The target is a methyl-accepting transducer domain-containing protein from Gammaproteobacteria, possibly just one domain of it: MAKIELQPPFVISALLAGRLYRMLEITKVMYISSSNAKCISIRGGDKTAGFKPITEFISDMARDTISISSKINAVALKFSITAVNEKRTNNALNNFTKAIEKLESESKAREISALIEKLHIKISELKKSQADDCKYLSALFDDISQGIRAAKVIVTNSRTEASRAGEYQTNLFAIANDLEGCSDDITSEIKICKTYLDDLTKMTGK

The starting design is a 79-residue minibinder: SKKVEEYFEAYDRFFQSALDGSGTLAELRESAEDLIRRVDALMEEVADDPEVSKQLGSSKASLEFLLTLVEEEEAEEAQ

Backbone model:
């Protein structure tokens, strides 16, 4: 791993956005596969009736994941903008701190000290906002994880229903295999995303 | 997939350069825009390989997110 010990928050957020894109593409495949299976479950009547509730749950989970992912994108962007603002505010604080050391006017020194105090307050507020956003991001990923865990159980059961589907068996087994693969891949992407989120949380510290 | 490997090597170097604080914001923008042009061309070439297309799309999403941040930083520094 060629990573620096601590990456700037905006770089980590950009990498998180890329992993989220992967997760969303897998989720779209999962949605399409469940929609195909729903069509088959309707056409197959009694032979495929047990598959229909499975497809409905997967479709609902996929829609929820897409919706939550939109929220994650928005919060990650807000977090990144806040992190840039904190860096800018820290740079201003450093510049004013150095300027006050060179001042001989007591009146100007008091003006700069007042600005320094305001910058400290702003930095504290920006740090709190970042910490709150990291907690919210964690909760949003946990919501997706809960949906995926339920989906994995349901996909496992779908193989039993596929085995009972007569002439539709081959098609429904293929779809169940695809749904299982998607569920596993989404789980893996969430773990990677949570690693990046842990890195962001460490950077908002103290 | 030699072109894809070269792209990801350039992509990795770009993000490492951004981490090191190398270059100006304008240089970062130009490099990211160049990588986006390259990834768009590659995605057309490998459209029949879903996994490679997904990896390229993921890298493009990272670049576009970074460009949004660069634009925000440029707007603030213009002040």
């Amino acid at each position: 791993m060629a990573k620096i010990e601590l990456q700037p928050p905006f770089v980590i957020s950009a990498l998180l956005a890329g992993r989220l894109y992967r997760m969303l593409e897998i989720t779209k495949v999962m949605y399409i596969s469940s929609s195909n299976a729903k069509c088959i479950s309707i056409r197959g009547g009694d032979k495929t009736a047990g598959f229909k509730p499975i497809t409905e749950f997967i479709s609902d989970m996929a829609r929820d994941t897409i919706s939550i992912s939109s929220k994650i994108n928005a919060v990650a962007l807000k977090f990144s903008i806040t992190a840039v603002n904190e860096k800018r505010t820290n740079n201003a604080l450093n510049n004013f701190t150095k300027a006050i050391e060179k001042l001989e006017s007591e009146s100007k020194a008091r003006e700069i000290s007042a600005l320094i105090e305001k910058l400290h307050i702003k930095i504290s507020e920006l740090k709190k906002s970042q910490a709150d956003d990291c907690k919210y991001l964690s909760a949003l990923f946990d919501d997706i994880s809960q949906g995926i865990r339920a989906a994995k159980v349901i996909v496992t059961n779908s193989r039993t229903e596929a085995s009972r589907a007569g002439e539709y068996q081959t098609n429904l087994f293929a779809i169940a295999n695809d749904l299982e693969g998607c569920s596993d891949d989404i789980t893996s992407e969430i773990k990677i995303c949570k690693t990046y989120l842990d890195d962001l949380t460490k950077m908002t510290g103290k | 997939s030699k072109k894809v490997e070269e792209y990801f090597e350039a992509y990795d170097r770009f993000f490492q350069s951004a981490l090191d604080g190398s270059g100006t914001l304008a240089e970062l923008r130009e490099s990211a825009e160049d990588l986006i042009r390259r990834v768009d061309a590659l995605m057309e070439e490998v459209a029949d390989d879903p996994e490679v297309s997904k990896q390229l799309g993921s890298s493009k999403a990272s670049l576009e997110f970074l460009l949004t941040l660069v634009e925000e930083e440029e707007a603030e520094e213009a002040q």

The site is largely helical. The binder's third helix lies along target F10, A14, A17, G18 and Y21 and reaches across to L77 and I81, with salt bridges to R22 and R88 at either end. Its first helix adds contacts around target P8, V11 and A14. All structures and effects on binding here are computed, not measured, and may be mistaken.

L19->M/S62->D probably impairs binding severely. In the starting design, binder L19 rests on target Q7, P8 and V11, while S62 hydrogen-bonds to the backbone of target A14. The candidate has no reliable pose. Burying a carboxylate against that backbone could be costly, but the methionine may contribute too.

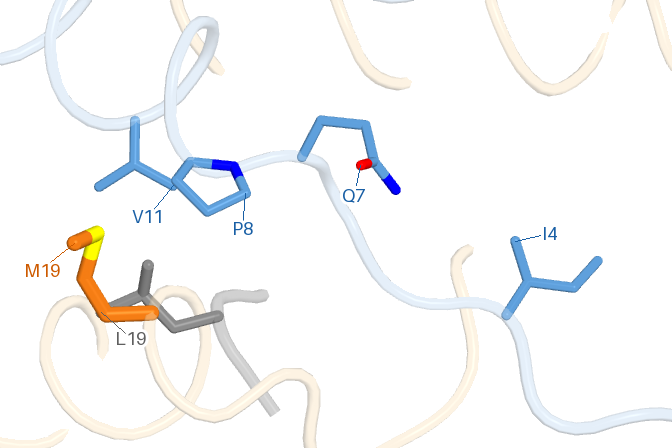
L19->M near target I4, Q7, P8 and V11, with the old side chain gray, the new one orange and target residues blue. Dashes in these pictures mark polar contacts in a single prediction; a bond that most other predictions lack is treated as absent in the text.

For the S62->M/E72->R variant, the interface is predicted to bind far worse. Methionine gives up the hydroxyl that bonds to target A14, and arginine reverses the charge of a residue lying against target I81. No convincing complex emerges, and the two effects cannot be separated.

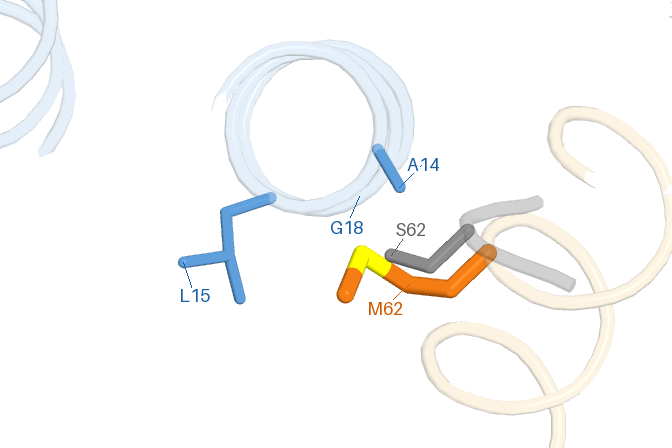
S62->M with target A14, L15 and G18.

S62->Q/E73->M: essentially no change in predicted binding. Glutamine loses the hydrogen bond but fits against target A14, L15 and G18, so position 62 can accept a longer side chain. Methionine trades the salt bridge to target R88 for packing on I81, V84 and R88, while binder E77 takes over the charge pairing. These exchanges may simply balance, and the starting design remains the current lead.

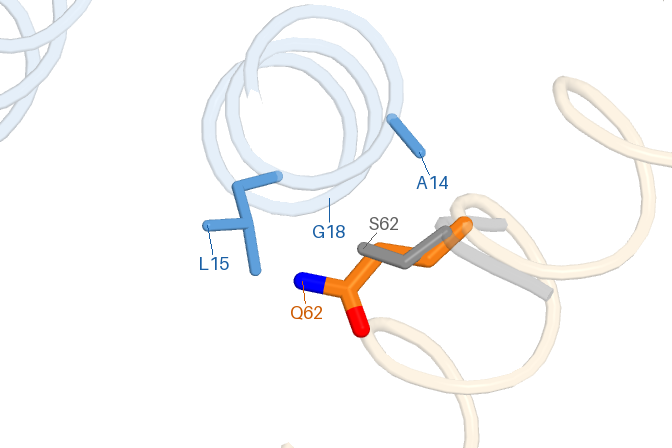
S62->Q with target A14, L15 and G18.

Against the target, the G57->Y form is expected to perform worse than the current lead. Binder G57, in the third helix, only grazes target Y21. A tyrosine might crowd that ring, though the candidate's placement is too uncertain to show it.

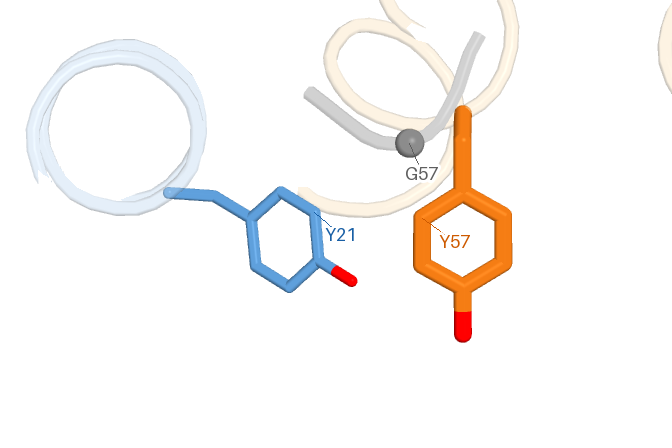
G57->Y beside target Y21.

Carrying S58->Y, the design is probably a much weaker binder. The serine hydrogen-bonds to the backbone of target G18 and sits against G18 and R22. A glycine lets a neighboring helix approach closely, likely leaving no room for an aromatic ring, and the candidate finds no dependable pose.

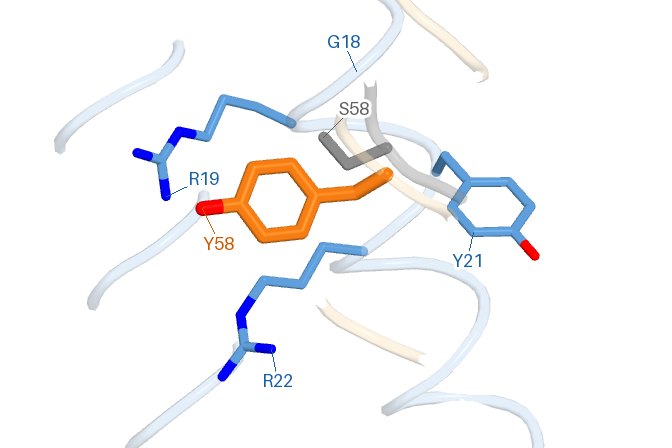
S58->Y with target G18, R19, Y21 and R22.

With F65->K/L69->K in place, the target is engaged far less well in the prediction. These third-helix residues cover a mostly nonpolar patch, F65 around target A14, A17 and L77, and L69 around F10, L77 and I81. Two charges there are presumably hard to bury, and no credible pose remains.

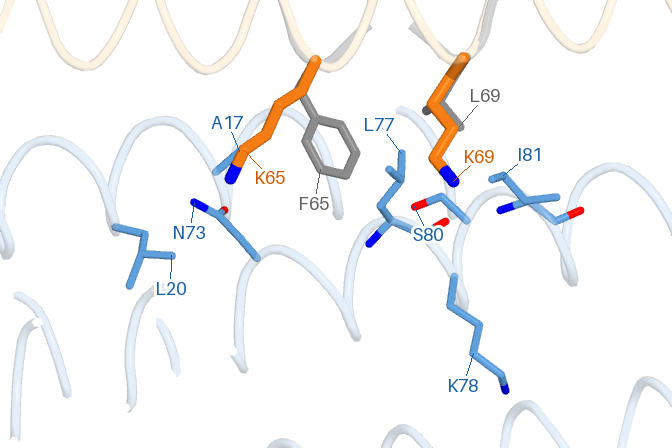
F65->K/L69->K laid onto the earlier pose, with target A17, L77, S80 and I81 among the residues drawn.

S58->H probably impairs binding. Histidine can hydrogen-bond, but like tyrosine it puts a ring where serine nestles against target G18. The complex is again poorly defined, consistent with a shortage of space.

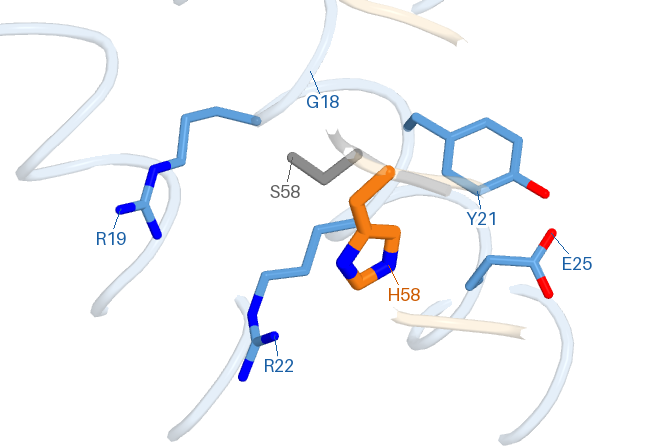
S58->H with target G18, R19, Y21, R22 and E25.

For the F15->P variant, the modelled interface binds much worse. Binder F15 leans on target A14 from within the first helix. Proline removes the ring and a backbone amide hydrogen, so it may disrupt both contact and helix. The candidate cannot be placed reliably.

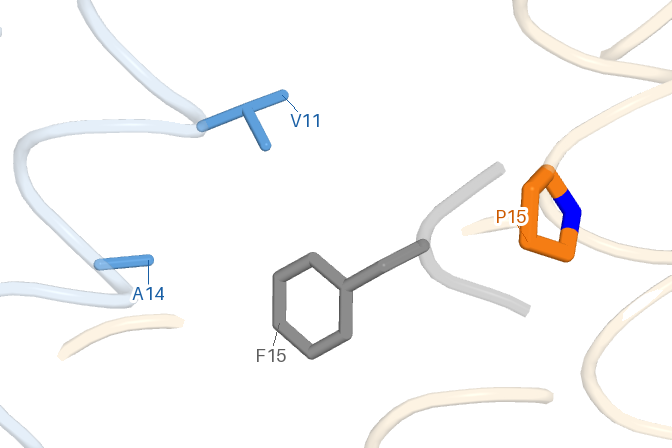
F15->P laid onto the earlier pose, near target V11 and A14.

Q55->E: a far better binder by prediction, and it becomes the current lead. Both side chains at this third-helix position only brush target R22, while binder S62 gains a hydrogen bond to the backbone of target G18. Attraction between glutamate and arginine is plausible, but the contacts hardly account for so large an effect.

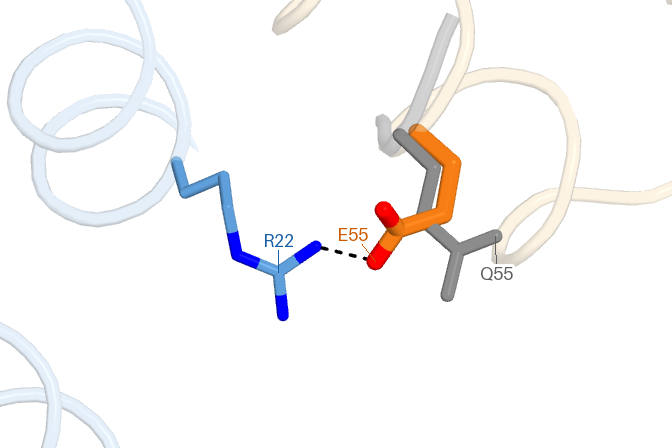
Q55->E beside target R22.

Against the target, the F65->Q form is predicted to outperform the current lead, and it is carried forward with E55. Phenylalanine spans target S13, A14, A17, A76 and L77, whereas glutamine touches just A14 and A17. The pose shifts, and binder S58, T68 and L69 lose contact with target R22, L77 and S80, respectively. Lost packing does not explain a gain; perhaps removing the ring lets the whole binder settle more favorably.

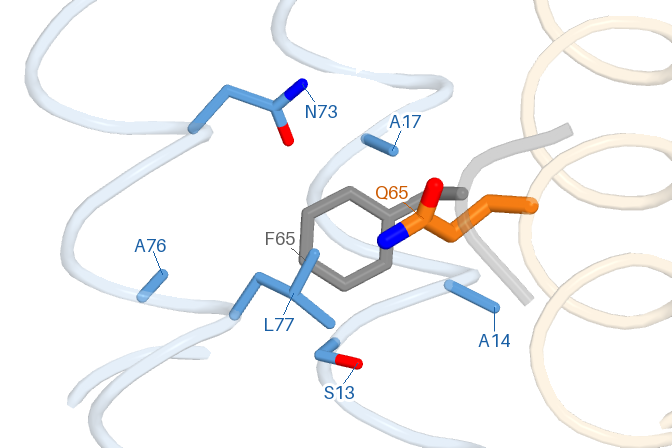
F65->Q with target S13, A14, A17, N73, A76 and L77.

Carrying Y11->R/E55->D, the design is probably far weaker than the current lead. In the lead's shifted pose, E55 packs against target R22 and forms a salt bridge with it. The shorter aspartate does neither and merely skims target Y21. In the first helix, arginine replaces a faint contact with target L15 by a hydrogen bond to the A14 backbone. The lost bridge is a likely cost, though either mutation could be responsible.

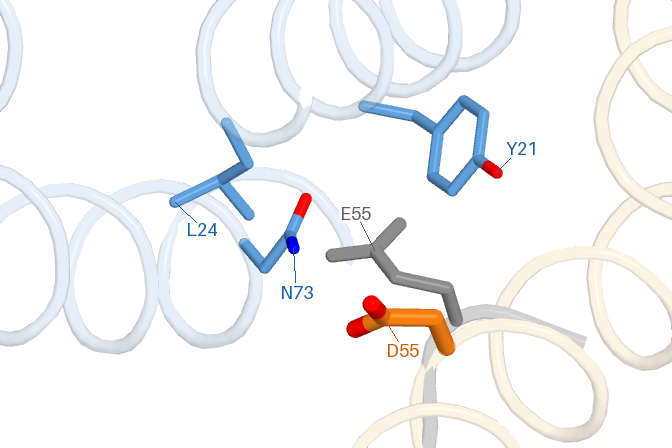
E55->D with target Y21, L24 and N73, the old binder laid onto the new pose.

With L19->R/L25->M in place, predicted engagement of the target is much poorer. Binder L19 now sits on target V11 and I12, and arginine keeps only V11. Binder L25, in the second helix, packs on target I4 and L6 and makes a backbone-to-backbone hydrogen bond with I4; methionine just grazes target F10. The pose moves, pulling binder F15 off target V11 and binder L66 off target L6. Together the mutations appear to loosen the hold on the target's N-terminal region.

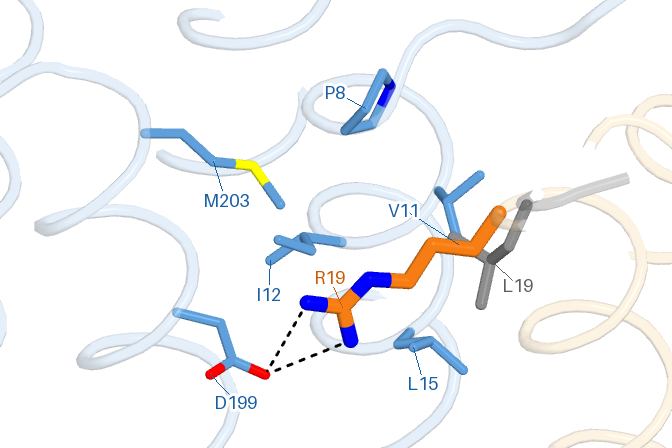
L19->R with target P8, V11, I12, L15, D199 and M203.

G21->Q probably impairs binding greatly. This glycine lies in the loop between the binder's first two helices and scarcely meets target E5, so its contacts explain little. The candidate has no trustworthy pose, possibly because the turn needs a backbone conformation that suits glycine.

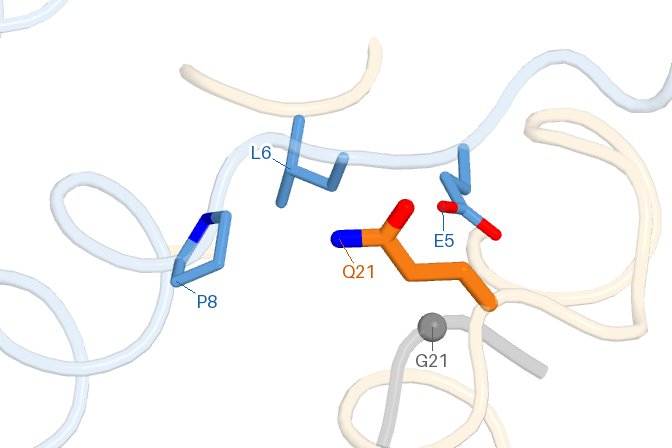
G21->Q laid onto the earlier pose, near target E5, L6 and P8.

For the K54->R/S58->G variant, the interface is predicted to bind better, and both mutations join the current lead. Arginine keeps lysine's packing on target E25 and I26, adds R22 and forms a salt bridge with D185. Glycine gives up the hydrogen bond to target G18 and only lightly touches G18, Y21 and R22, while binder E55 gains a hydrogen bond involving backbone with target R22. Longer reach at 54 and less bulk at 58 could both help, but their shares are unknown.

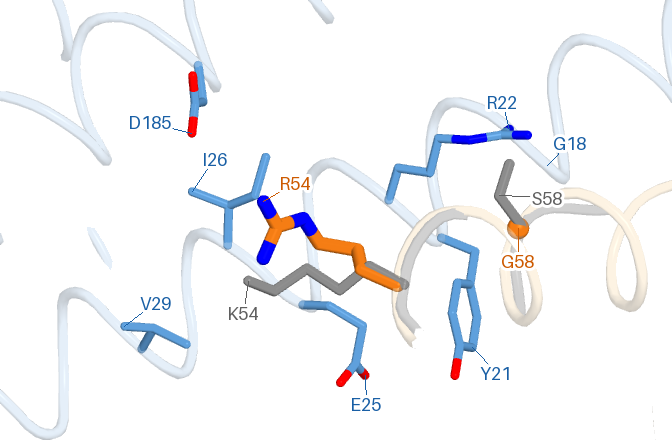
K54->R/S58->G with target G18, Y21, R22, E25, I26, V29 and D185.

Q65->F/E71->L: a much worse binder, as modelled. Phenylalanine recovers its broad contact with target S13, A14, A17, A76 and L77, and binder F15 and E73 pick up target A14 and V84. However, the hydrogen bonds from binder L25 to target I4 and from binder E55 to target R22 disappear. Position 71 makes no lasting target contact in either form. Given the earlier F65->Q result, the ring is the likelier cause, although an indirect effect of leucine remains possible.

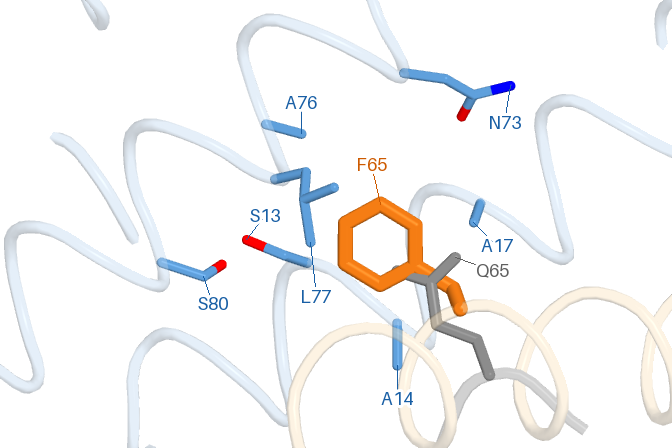
Q65->F with target S13, A14, A17, N73, A76, L77 and S80.

Against the target, the R54->T form is expected to fall short of the current lead. Threonine loses the packing on target R22, E25 and I26 and the bridge to D185, and only brushes target N73. Binder E55 loses its backbone hydrogen bond with R22, though it also escapes the nearby like charge of target E189. This suggests that a long, basic side chain matters at 54.

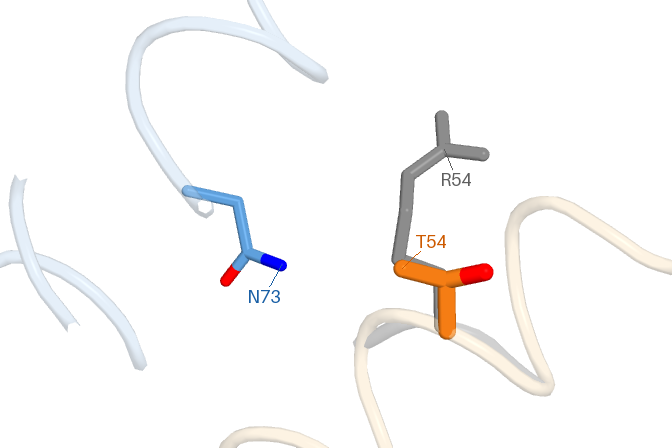
R54->T near target N73, the old binder laid onto the new pose.

Carrying L19->Q, the design is probably a weaker binder than the current lead. Leucine covers target V11 and I12, whereas glutamine hardly reaches V11. Binder A18 also leaves V11, and the hydrogen bonds to target I4 and R22 involving backbone are lost. Binder F15 and L66 gain contact with target A14, and Q65 bonds to target N73, apparently without compensating. This nonpolar patch seems to suit leucine better than an amide.

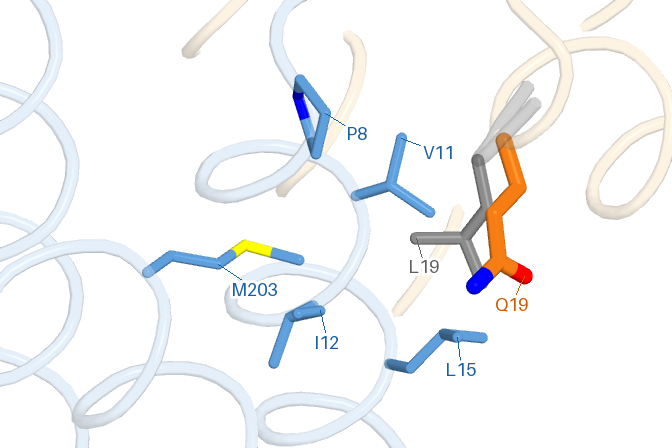
L19->Q with target P8, V11, I12, L15 and M203.

The best design overall carries K54->R/Q55->E/S58->G/F65->Q. It has a confidently modelled interface and is predicted to bind far better than the starting design: SKKVEEYFEAYDRFFQSALDGSGTLAELRESAEDLIRRVDALMEEVADDPEVSRELGGSKASLEQLLTLVEEEEAEEAQ

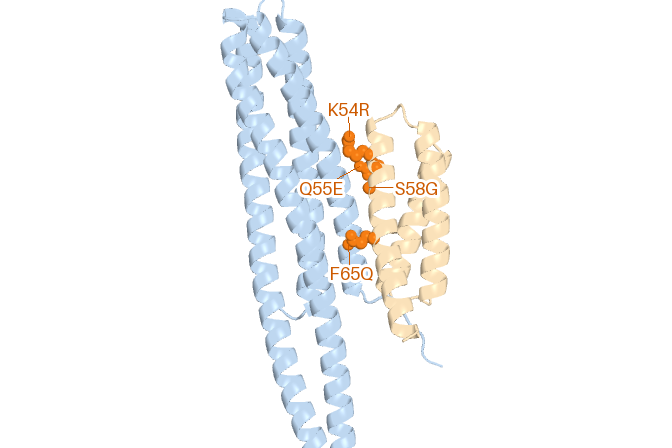
The whole final complex, with the target pale blue, the binder pale orange and side chains that differ from the start as orange spheres.

For this target, the predictions favor a nonpolar hold on the N-terminal region. Binder F15, A18 and L19 gather around target V11, with leucine the preferred residue among those tried at 19. Binder L25 lies along target I4 to L6, L66 and V70 cover target L6, and L69 covers target F10. The binder's loop is best left with glycine at 21.

Along the third helix, they favor a close fit flanked by complementary charges. That means arginine at 54 for target D185, glutamate at 55 for target R22, and acidic residues around 73 and 76 for target R88. Position 58 suits a very small residue opposite target G18, and serine at 62 bonds to the target backbone, although glutamine appears tolerable there. At 65, glutamine is favored over phenylalanine despite touching less of the target.

The predictions argue against rings at 57 or 58, proline at 15, lysines together at 65 and 69, and a short side chain at 54 or, less certainly, at 55. They also caution against extra local packing that costs the backbone hydrogen bonds with target I4 and R22.